An Antibody Fv Against a Tetratricopeptide Repeat Protein

The target is a tetratricopeptide repeat protein from Sphingomonas aerolata, and the binder is an antibody Fv, with each chain numbered sequentially.

Target sequence: MARRASRDHPDRSARAALDGRRSGADRWRAGARPWLERALAQTPADSKARAEVLEKLGRRAEAVKLVETLRSETPHDRSLAALHARLLITQGQPGRARTVLAQ

Starting design, VH and VL: VH: EVQLVESGGGLVKPGGSLRLSCAASGFTFSDDYMHWVRQAPGKGLEWVSSIKPDEGTTYYADSVKGRFTISRDNSGNSLFLQMNSLRVEDTAVYYCARDKGDKIIPGIRKGPPNWGQGTLVTVSS VL: QSVLTQTPSASGTPGQRVTISCSGSRSSVGYWKAYWFQQFPGAAPQLLIYRNNKRASGVPARFSGSKSDTSASLAISGLRSEDEAHYYCAALDSYKNITVFGGGTKVTVL

In silico complex, binder last:
């Protein structure tokens, strides 16, 4: 049973993709972006789901503004409060996040 | 200043057709969702149909699907409801209503602050 | 399917607080937005409250709205004789873009 050194091994193709990881990370996000943009178009403008898609697209300021609007309309919604706090922490505002969660 | 005026109501026999119109003024008609809401005599409000500003996206209550068609003419500031295969149960005052958009988050709707005075549709033999 | 149940009537004396409830059966969402309308006899409905708790332009502050998971409330504080009317709740389901009205509540000022 001879084991060949694989020069056209499928792992080498995977390695080439990983070797471009700095560009590949940009390419990976660019590949996911059309799916996220479609999800954005399909979510209601006034939904938590829209805010989550905005977060994943890196549009955090828009996600925060939408979550603040939604929370004003349903102040007792704990899942919105949790999302709001997560966004605030990511923006470097953990004190505000603590206030949101204490409400 | 905002005005919505319905017309086209009247008496019609079961199985007949009517076309309602709503003339709008005092706001940018092409920016807003528009609605038809009806009220049978002595009864509550019933949503009938809605249309987005884009003229192509429409929504209907199950009770009217396949029989009623909402449309709009944004250049003529007019909303329409084509009512076919009318039934006695369609007897009501029909209101046109404007759904004002939210300026902070585009796409959020503030509901209909403006209603017409209604037009009566009577379906009777 | 009618998914909104309103109390059919409520009453109070001038100056009192009256609360009207509106409850919906949950089908798959606890996030519908509540709207409240006032209707006097012979007149078109008028918007009071939109998106759970926001007052429409020109609506006095004595009208307030709130919403929990499956129910909404309209409160009228400092009740006045001119508040005698029918009050309708409505639910907007933003995913389906459908609107459902409750059956209405007659408010009587004693």
């Amino acid at each position: 049973m001879a084991r060949r050194a694989s020069r056209d091994h499928p792992d080498r193709s995977a390695r080439a993709a990983l070797d471009g990881r700095r560009s590949g990370a940009d390419r990976w996000r660019a590949g996911a972006r059309p799916w996220l943009e479609r999800a954005l178009a399909q979510t209601p403008a006034d939904s938590k789901a829209r805010a989550e898609v905005l977060e994943k697209l890196g549009r955090r300021a828009e996600a925060v503004k939408l979550v603040e609007t939604l929370r004003s309309e349903t102040p007792h919604d704990r899942s919105l409060a949790a999302l709001h706090a997560r966004l605030l922490i990511t923006q470097g505002q953990p004190g505000r996040a603590r206030t949101v969660l204490a409400q | 200043e905002v005005q919505l005026v319905e017309s086209g109501g009247g008496l019609v026999k079961p199985g007949g057709s009517l076309r309602l119109s709503c003339a709008a003024s005092g706001f940018t008609f092409s920016d807003d969702y528009m609605h038809w809401v009806r009220q049978a005599p002595g009864k509550g409000l019933e949503w009938v149909s809605s249309i987005k500003p884009d003229e192509g996206t429409t929504y209907y209550a199950d009770s009217v699907k396949g029989r009623f068609t909402i449309s709009r003419d944004n250049s003529g500031n007019s909303l329409f409801l084509q009512m076919n295969s009318l039934r006695v149960e369609d007897t009501a005052v029909y209101y046109c209503a404007r759904d004002k958009g939210d300026k902070i988050i585009p796409g959020i709707r503030k509901g209909p602050p403006n209603w017409g005075q209604g037009t009566l549709v009577t379906v009777s033999s | 399917q009618s998914v909104l149940t309103q109390t059919p009537s409520a009453s109070g004396t001038p100056g009192q607080r009256v609360t009207i409830s509106c409850s919906g059966s949950r089908s798959s969402v606890g996030y519908w937005k509540a709207y409240w309308f006032q209707q006097f006899p012979g007149a078109a409905p008028q918007l009071l409250i939109y998106r759970n708790n926001k007052r429409a332009s020109g609506v006095p502050a004595r009208f307030s709205g709130s919403k929990s998971d499956t129910s909404a409330s309209l409160a009228i504080s400092g009740l006045r004789s001119e508040d005698e009317a029918h009050y309708y709740c409505a639910a907007l389901d933003s995913y389906k873009n459908i609107t459902v009205f409750g059956g209405g509540t007659k408010v009587t000022v004693l």

Every structure here, and every change in binding, is computed by a structure prediction model rather than measured.

Take VH I104G/G107Y first, both in CDR-H3. In the starting design, which is our first working design, Ile104 rests against the target's Lys65, while Gly107 only grazes Ala45. Which better describes the double variant: a stronger binder than the working design, or a weaker one?

Prediction: a weaker one, by a wide margin. The model no longer places either residue with confidence. Glycine has no side chain to cover Lys65, and tyrosine adds bulk where there was none; either could be responsible. The working design stays as it was.

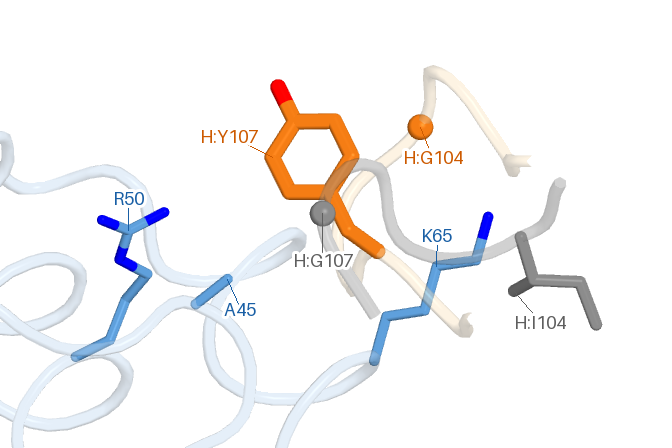
Close-up of VH I104G/G107Y with the old side chains in gray, the new ones in orange, and the target's Ala45, Arg50 and Lys65 in blue. Here and below, any dashes link polar atoms that lie close in one sampled model; the text follows the consensus of the predictions, so the two can differ.

Now CDR-L2. The side chain of VL Asn53 hydrogen-bonds to the backbone of the target's Ser72 and lies against Glu73. Would N53Y be a step backward for this binder?

Prediction: yes, binding worsens greatly, and confidence in the pose goes with it. This mutation stands alone, so the loss belongs to it. Tyrosine is much larger than asparagine and lacks its amide, which probably costs the contact with Ser72. The mutation is dropped.

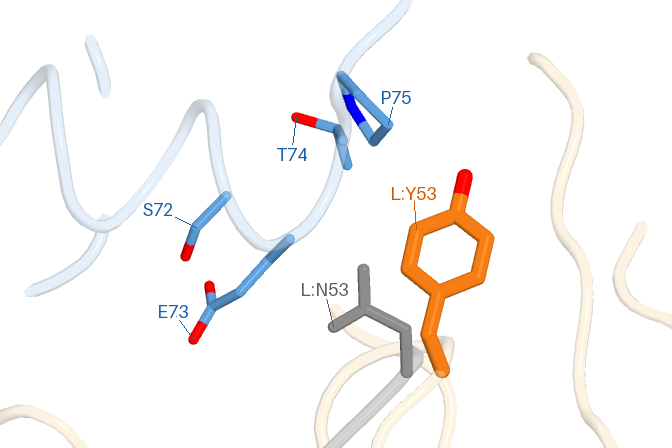
Close-up of VL N53Y with the target's Ser72, Glu73, Thr74 and Pro75.

Consider VL K33N/Y95F. Lys33, in CDR-L1, forms a salt bridge with the target's Glu73; Tyr95, in CDR-L3, packs against Pro44 and Ser47. Would the binder bind better or worse after both mutations?

Prediction: worse, and by a lot, with no reliable placement for either new residue. Asparagine carries no charge to pair with Glu73, and phenylalanine lacks tyrosine's hydroxyl. The first loss looks the more serious, but the pair cannot be separated here. The working design is unchanged.

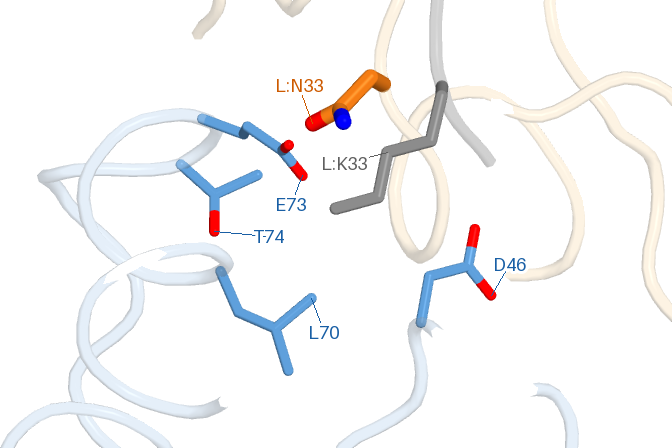
Close-up of VL K33N, laid onto the earlier design's pose, with the target's Asp46, Leu70, Glu73 and Thr74.

Next, VL R51N/S94H. Arg51, in CDR-L2, makes salt bridges with both Asp46 and Glu73 of the target. Ser94, in CDR-L3, touches Pro44 and hydrogen-bonds to Asp46. Is the effect on affinity positive, negative, or null?

Prediction: negative, and strongly so; the interface can no longer be modelled with confidence. Losing a positive charge that faces two acidic residues is a likely cause, though the bulkier histidine may contribute. Neither mutation is kept.

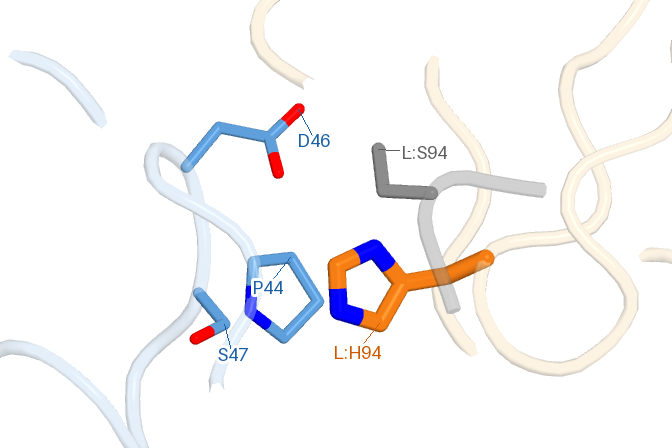
Close-up of VL S94H, laid onto the earlier design's pose, with the target's Pro44, Asp46 and Ser47.

Suppose Arg51 changes by itself, to histidine. The arginine still bridges Asp46 and Glu73 in the working design. Does VL R51H make this binder a better binder?

Prediction: no, a much worse one, again without a dependable pose. With only one mutation, the result points squarely at position 51. Histidine is shorter and usually mostly neutral, so it is likely a poor stand-in for arginine between two acids. Arg51 stays.

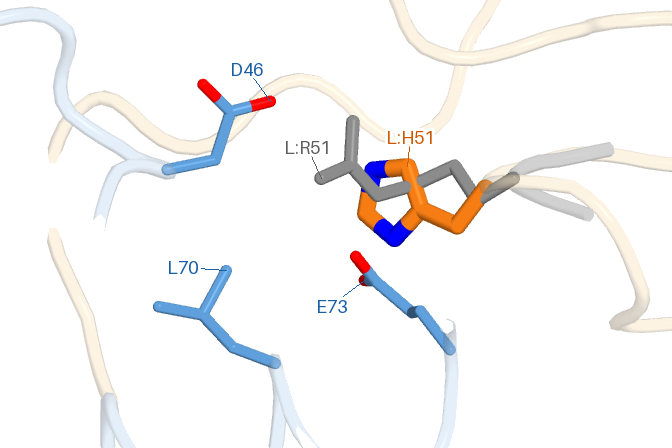
Close-up of VL R51H with the target's Asp46, Leu70 and Glu73.

Here is a gentler change: VH I104V with VL T99Y. Ile104 packs against the target's Lys65; Thr99, in CDR-L3, has no steady contact with the target. Which better describes the variant: a stronger binder than the working design, or a weaker one?

Prediction: a stronger one, by a clear step. Yet the contacts do not explain it. Val104 loses its steady hold on Lys65, Tyr99 touches nothing on the target, and neighbouring Ile105 lets go of Thr69. Nor can we say which mutation helps. Both are carried forward into the new working design.

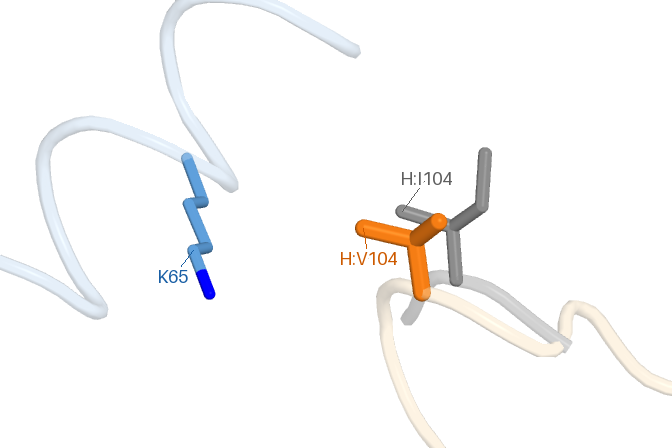
Close-up of VH I104V with the target's Lys65.

On to VH I108F with VL L92Q. Ile108, in CDR-H3, packs against the target's Asp46, and Leu92, in CDR-L3, just brushes the same residue. Would this pair be a step backward?

Prediction: yes, a long one. Neither new side chain is confidently placed. Phenylalanine is bigger and flatter than isoleucine and may not fit the same space, but the polar glutamine is also a suspect. The working design holds.

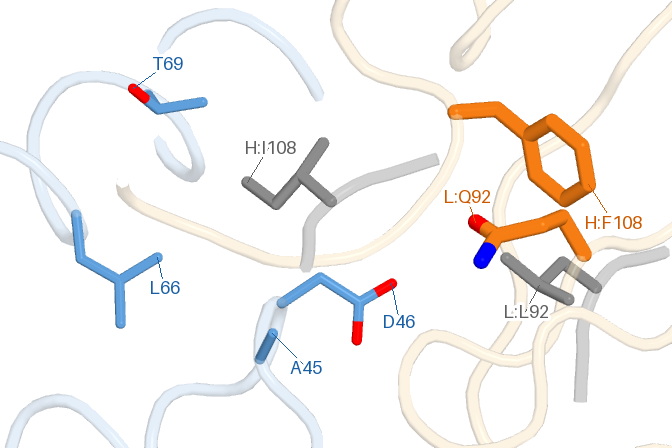
Close-up of VH I108F and VL L92Q, laid onto the earlier design's pose, with the target's Ala45, Asp46, Leu66 and Thr69.

What if I108F comes with a different partner, VL Y95F? Ile108 still sits on Asp46, while Tyr95 now packs against Pro44 alone. Would the binder bind better or worse?

Prediction: much worse, and the pose is again uncertain. Both mutations have now appeared in two losing pairs, which deepens suspicion of each without convicting either. An aromatic ring at 108 may simply be too bulky. Both are set aside.

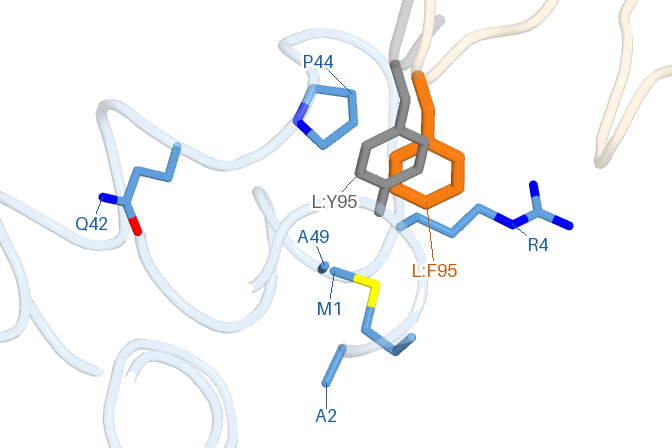
Close-up of VL Y95F with target residues including Gln42, Pro44 and Ala49.

Return to VL N53Y, this time joined by K96V. Asn53 keeps its side-chain hydrogen bond to the backbone of Ser72 and its contact with Glu73; Lys96, in CDR-L3, has no steady target contact. Is the effect on affinity positive, negative, or null?

Prediction: negative, by a large margin, with the interface poorly defined. Since N53Y did the same damage alone in the starting design, it is the likelier cause, though K96V goes untested by itself. The working design is unchanged.

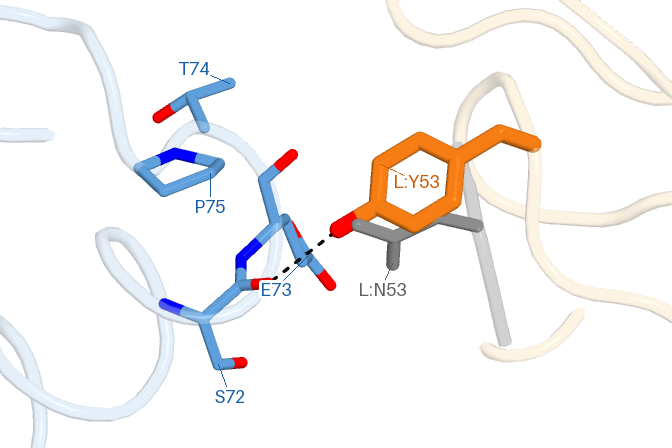
Close-up of VL N53Y with the target's Ser72, Glu73, Thr74 and Pro75.

Now a single mutation at a residue with no steady contact: VL Tyr31, in CDR-L1. Does Y31N make this binder a better binder?

Prediction: yes, it does, by a clear step. Asn31 touches the target no more steadily than Tyr31 did, but over on the heavy chain Val104 regains its packing against Lys65. The gain belongs to Y31N, since nothing else changed; how it arises, the contacts do not show. Y31N joins the working design.

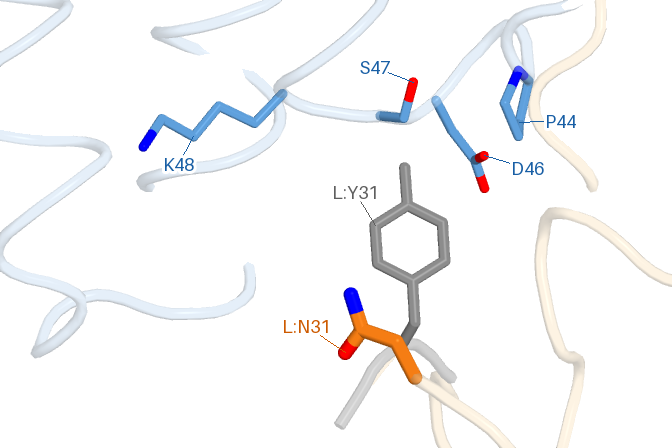
Close-up of VL Y31N with the target's Pro44, Asp46, Ser47 and Lys48.

Look at the middle of CDR-H3, where VH Pro106 and Gly107 each make only slight contact with the target's Ala45. Which better describes P106M/G107L: a stronger binder than the working design, or a weaker one?

Prediction: a weaker one, by far, and the model loses its confident pose. Two small or compact residues become long, greasy ones, and the added bulk may crowd the loop. Which of the two matters more is unknown. Neither is kept.

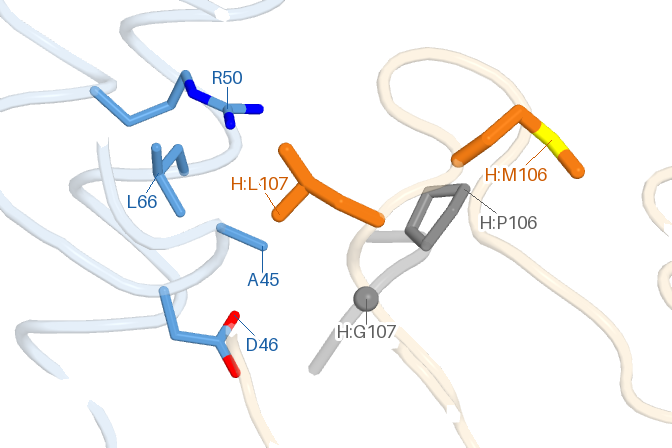
Close-up of VH P106M/G107L with the target's Ala45, Asp46, Arg50 and Leu66.

Next door, VH Ile105 packs against Lys65 and Leu66 of the target, and VL Ser94 touches Pro44 and hydrogen-bonds to Asp46. Would VH I105P with VL S94A be a step backward?

Prediction: yes, a severe one, with neither residue confidently placed. Proline is more rigid and less bulky than isoleucine, and alanine has no hydroxyl to bond with Asp46. Both losses are plausible causes. The working design remains.

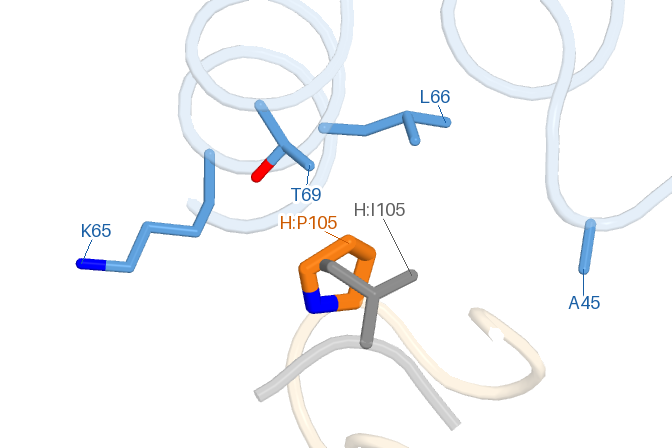
Close-up of VH I105P with the target's Ala45, Lys65, Leu66 and Thr69.

Try two asparagines, VL K54N/S94N. Lys54, in CDR-L2, packs on Ser72 and hydrogen-bonds to both its side chain and its backbone. Ser94 holds Pro44 and Asp46. Would the binder bind better or worse?

Prediction: far worse. Asn54 keeps only a faint touch on Glu73, Asn94 stays on Pro44 but loses the bond to Asp46, and Val104 drops Lys65. Asparagine is shorter than lysine and probably cannot reach Ser72. The pair is rejected.

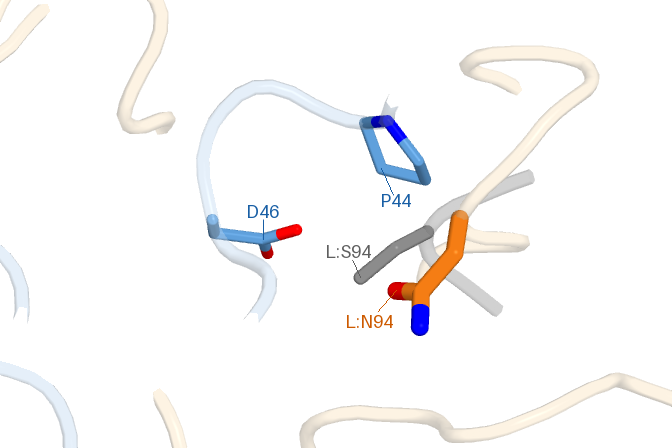
Close-up of VL S94N with the target's Pro44 and Asp46.

Consider VH I105P/P106L, which moves the proline one place along CDR-H3. Ile105 packs against Lys65 and Leu66; Pro106 only skims Ala45. Is the effect on affinity positive, negative, or null?

Prediction: negative, and heavily so, with no trustworthy pose. Proline at 105 has now failed with two different partners, which fits a need for isoleucine's bulk there, although Leu106 could share the blame. The working design stands.

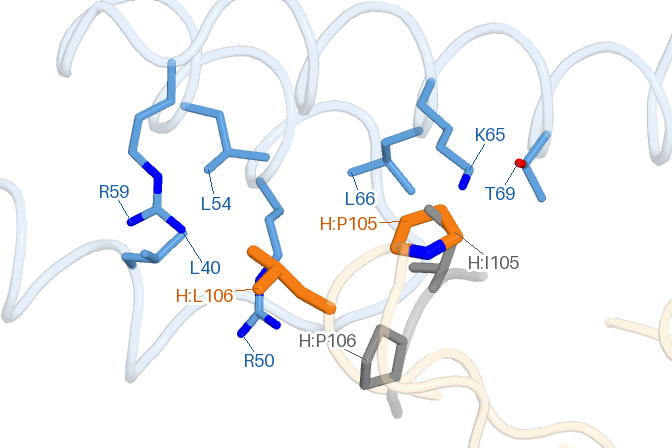
Close-up of VH I105P/P106L with target residues including Lys65, Leu66 and Thr69.

Now VH I108L with VL Y95W. Ile108 packs against Asp46, Tyr95 against Pro44. Does this pair make the binder a better binder?

Prediction: yes, plainly better. Leu108 keeps its place on Asp46, while Trp95 reaches Thr43, Pro44 and Ala49. Tryptophan's larger aromatic surface likely accounts for the wider contact, though the gain is shared between two mutations. Both enter the working design.

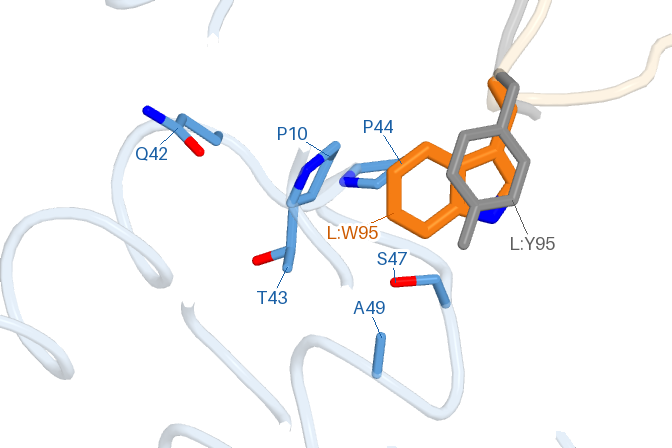
Close-up of VL Y95W, the old binder laid onto the new pose, with the target's Thr43, Pro44 and Ala49 among the residues drawn.

Suppose Leu108 is cut back to glycine while Ser94, still bonded to Asp46 and resting on Pro44, becomes threonine. Which better describes VH L108G with VL S94T: a stronger binder than the working design, or a weaker one?

Prediction: a weaker one, by a large margin. The binder shifts on the target. Gly108 merely grazes Ala45, and Thr94 keeps Pro44 but not the bond to Asp46. Ile105 and Lys33 pick up Asp46, yet Arg51 loses its salt bridge there. Glycine's missing side chain probably contributes. Both mutations are discarded.

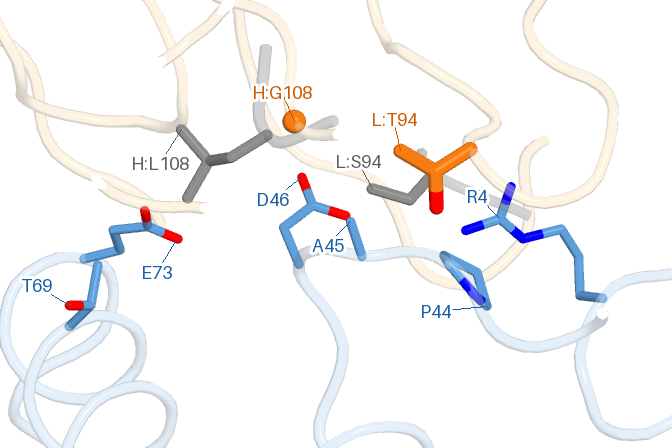
Close-up of VH L108G and VL S94T with the target's Pro44, Ala45 and Asp46 among the residues drawn.

Would VL W95Y/Y99T be a step backward? Trp95 packs against Thr43, Pro44 and Ala49; Tyr99 has no steady target contact.

Prediction: yes, a large one. Tyr95 covers only Pro44 and Ser47, and Thr99 touches nothing. The smaller aromatic ring offers less surface, which may explain much of the loss, but Tyr99 could matter indirectly. Trp95 and Tyr99 stay.

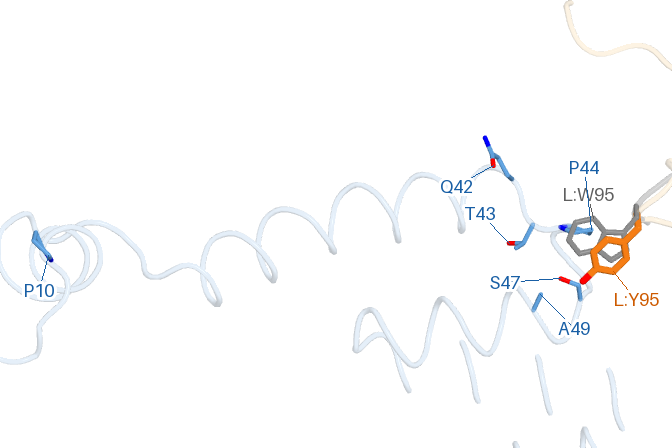
Close-up of VL W95Y with the target's Thr43, Pro44, Ser47 and Ala49 among the residues drawn.

Finally, VH I105H with VL K33Y. Ile105 now packs against Leu66 alone, and Lys33 keeps its salt bridge with Glu73. Would the binder bind better or worse?

Prediction: much worse, with neither replacement confidently placed. Histidine is more polar than isoleucine, a doubtful match for Leu66, and tyrosine cannot supply lysine's positive charge. Either may be at fault. The working design is unchanged.

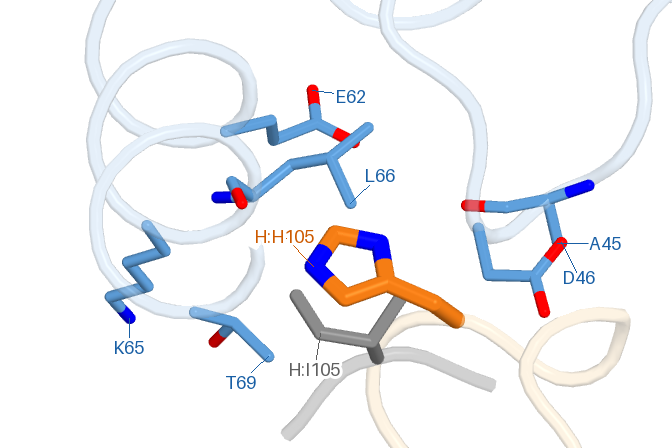
Close-up of VH I105H, laid onto the earlier design's pose, with the target's Lys65, Leu66 and Thr69 among the residues drawn.

The overall best is therefore the design carrying VH I104V/I108L and VL Y31N/Y95W/T99Y, predicted to bind far better than the starting design.

Final design, VH and VL: VH: EVQLVESGGGLVKPGGSLRLSCAASGFTFSDDYMHWVRQAPGKGLEWVSSIKPDEGTTYYADSVKGRFTISRDNSGNSLFLQMNSLRVEDTAVYYCARDKGDKVIPGLRKGPPNWGQGTLVTVSS VL: QSVLTQTPSASGTPGQRVTISCSGSRSSVGNWKAYWFQQFPGAAPQLLIYRNNKRASGVPARFSGSKSDTSASLAISGLRSEDEAHYYCAALDSWKNIYVFGGGTKVTVL

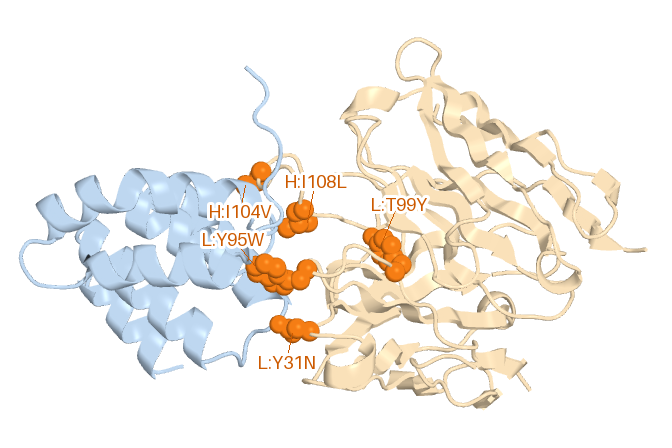
The whole final complex, with the target in pale blue, the binder in pale orange, and the side chains that differ from the start as orange spheres.

So what does this target want from a binder? The predictions favor positive charge on the light chain facing the target's Asp46 and Glu73. Arg51 is the surest case, since histidine fails there alone; Lys33 looks similar, but was only changed alongside other residues. Asn53 should stay, because tyrosine fails there by itself. Lys54, with its contacts to Ser72, and Ser94, bonded to Asp46, also seem worth keeping, though every test of them came in a pair.

At VL 95, facing Pro44, the predictions favor a broad aromatic, tryptophan above tyrosine, with phenylalanine doubtful. In CDR-H3, they favor aliphatic side chains: valine at 104, isoleucine at 105, leucine at 108. Avoid glycine at 104 or 108, proline or histidine at 105, phenylalanine at 108, and extra bulk at 106 or 107; all of these lost, but only in company. Lastly, residues without steady contacts still count: Y31N helps on its own, for reasons the contacts leave open.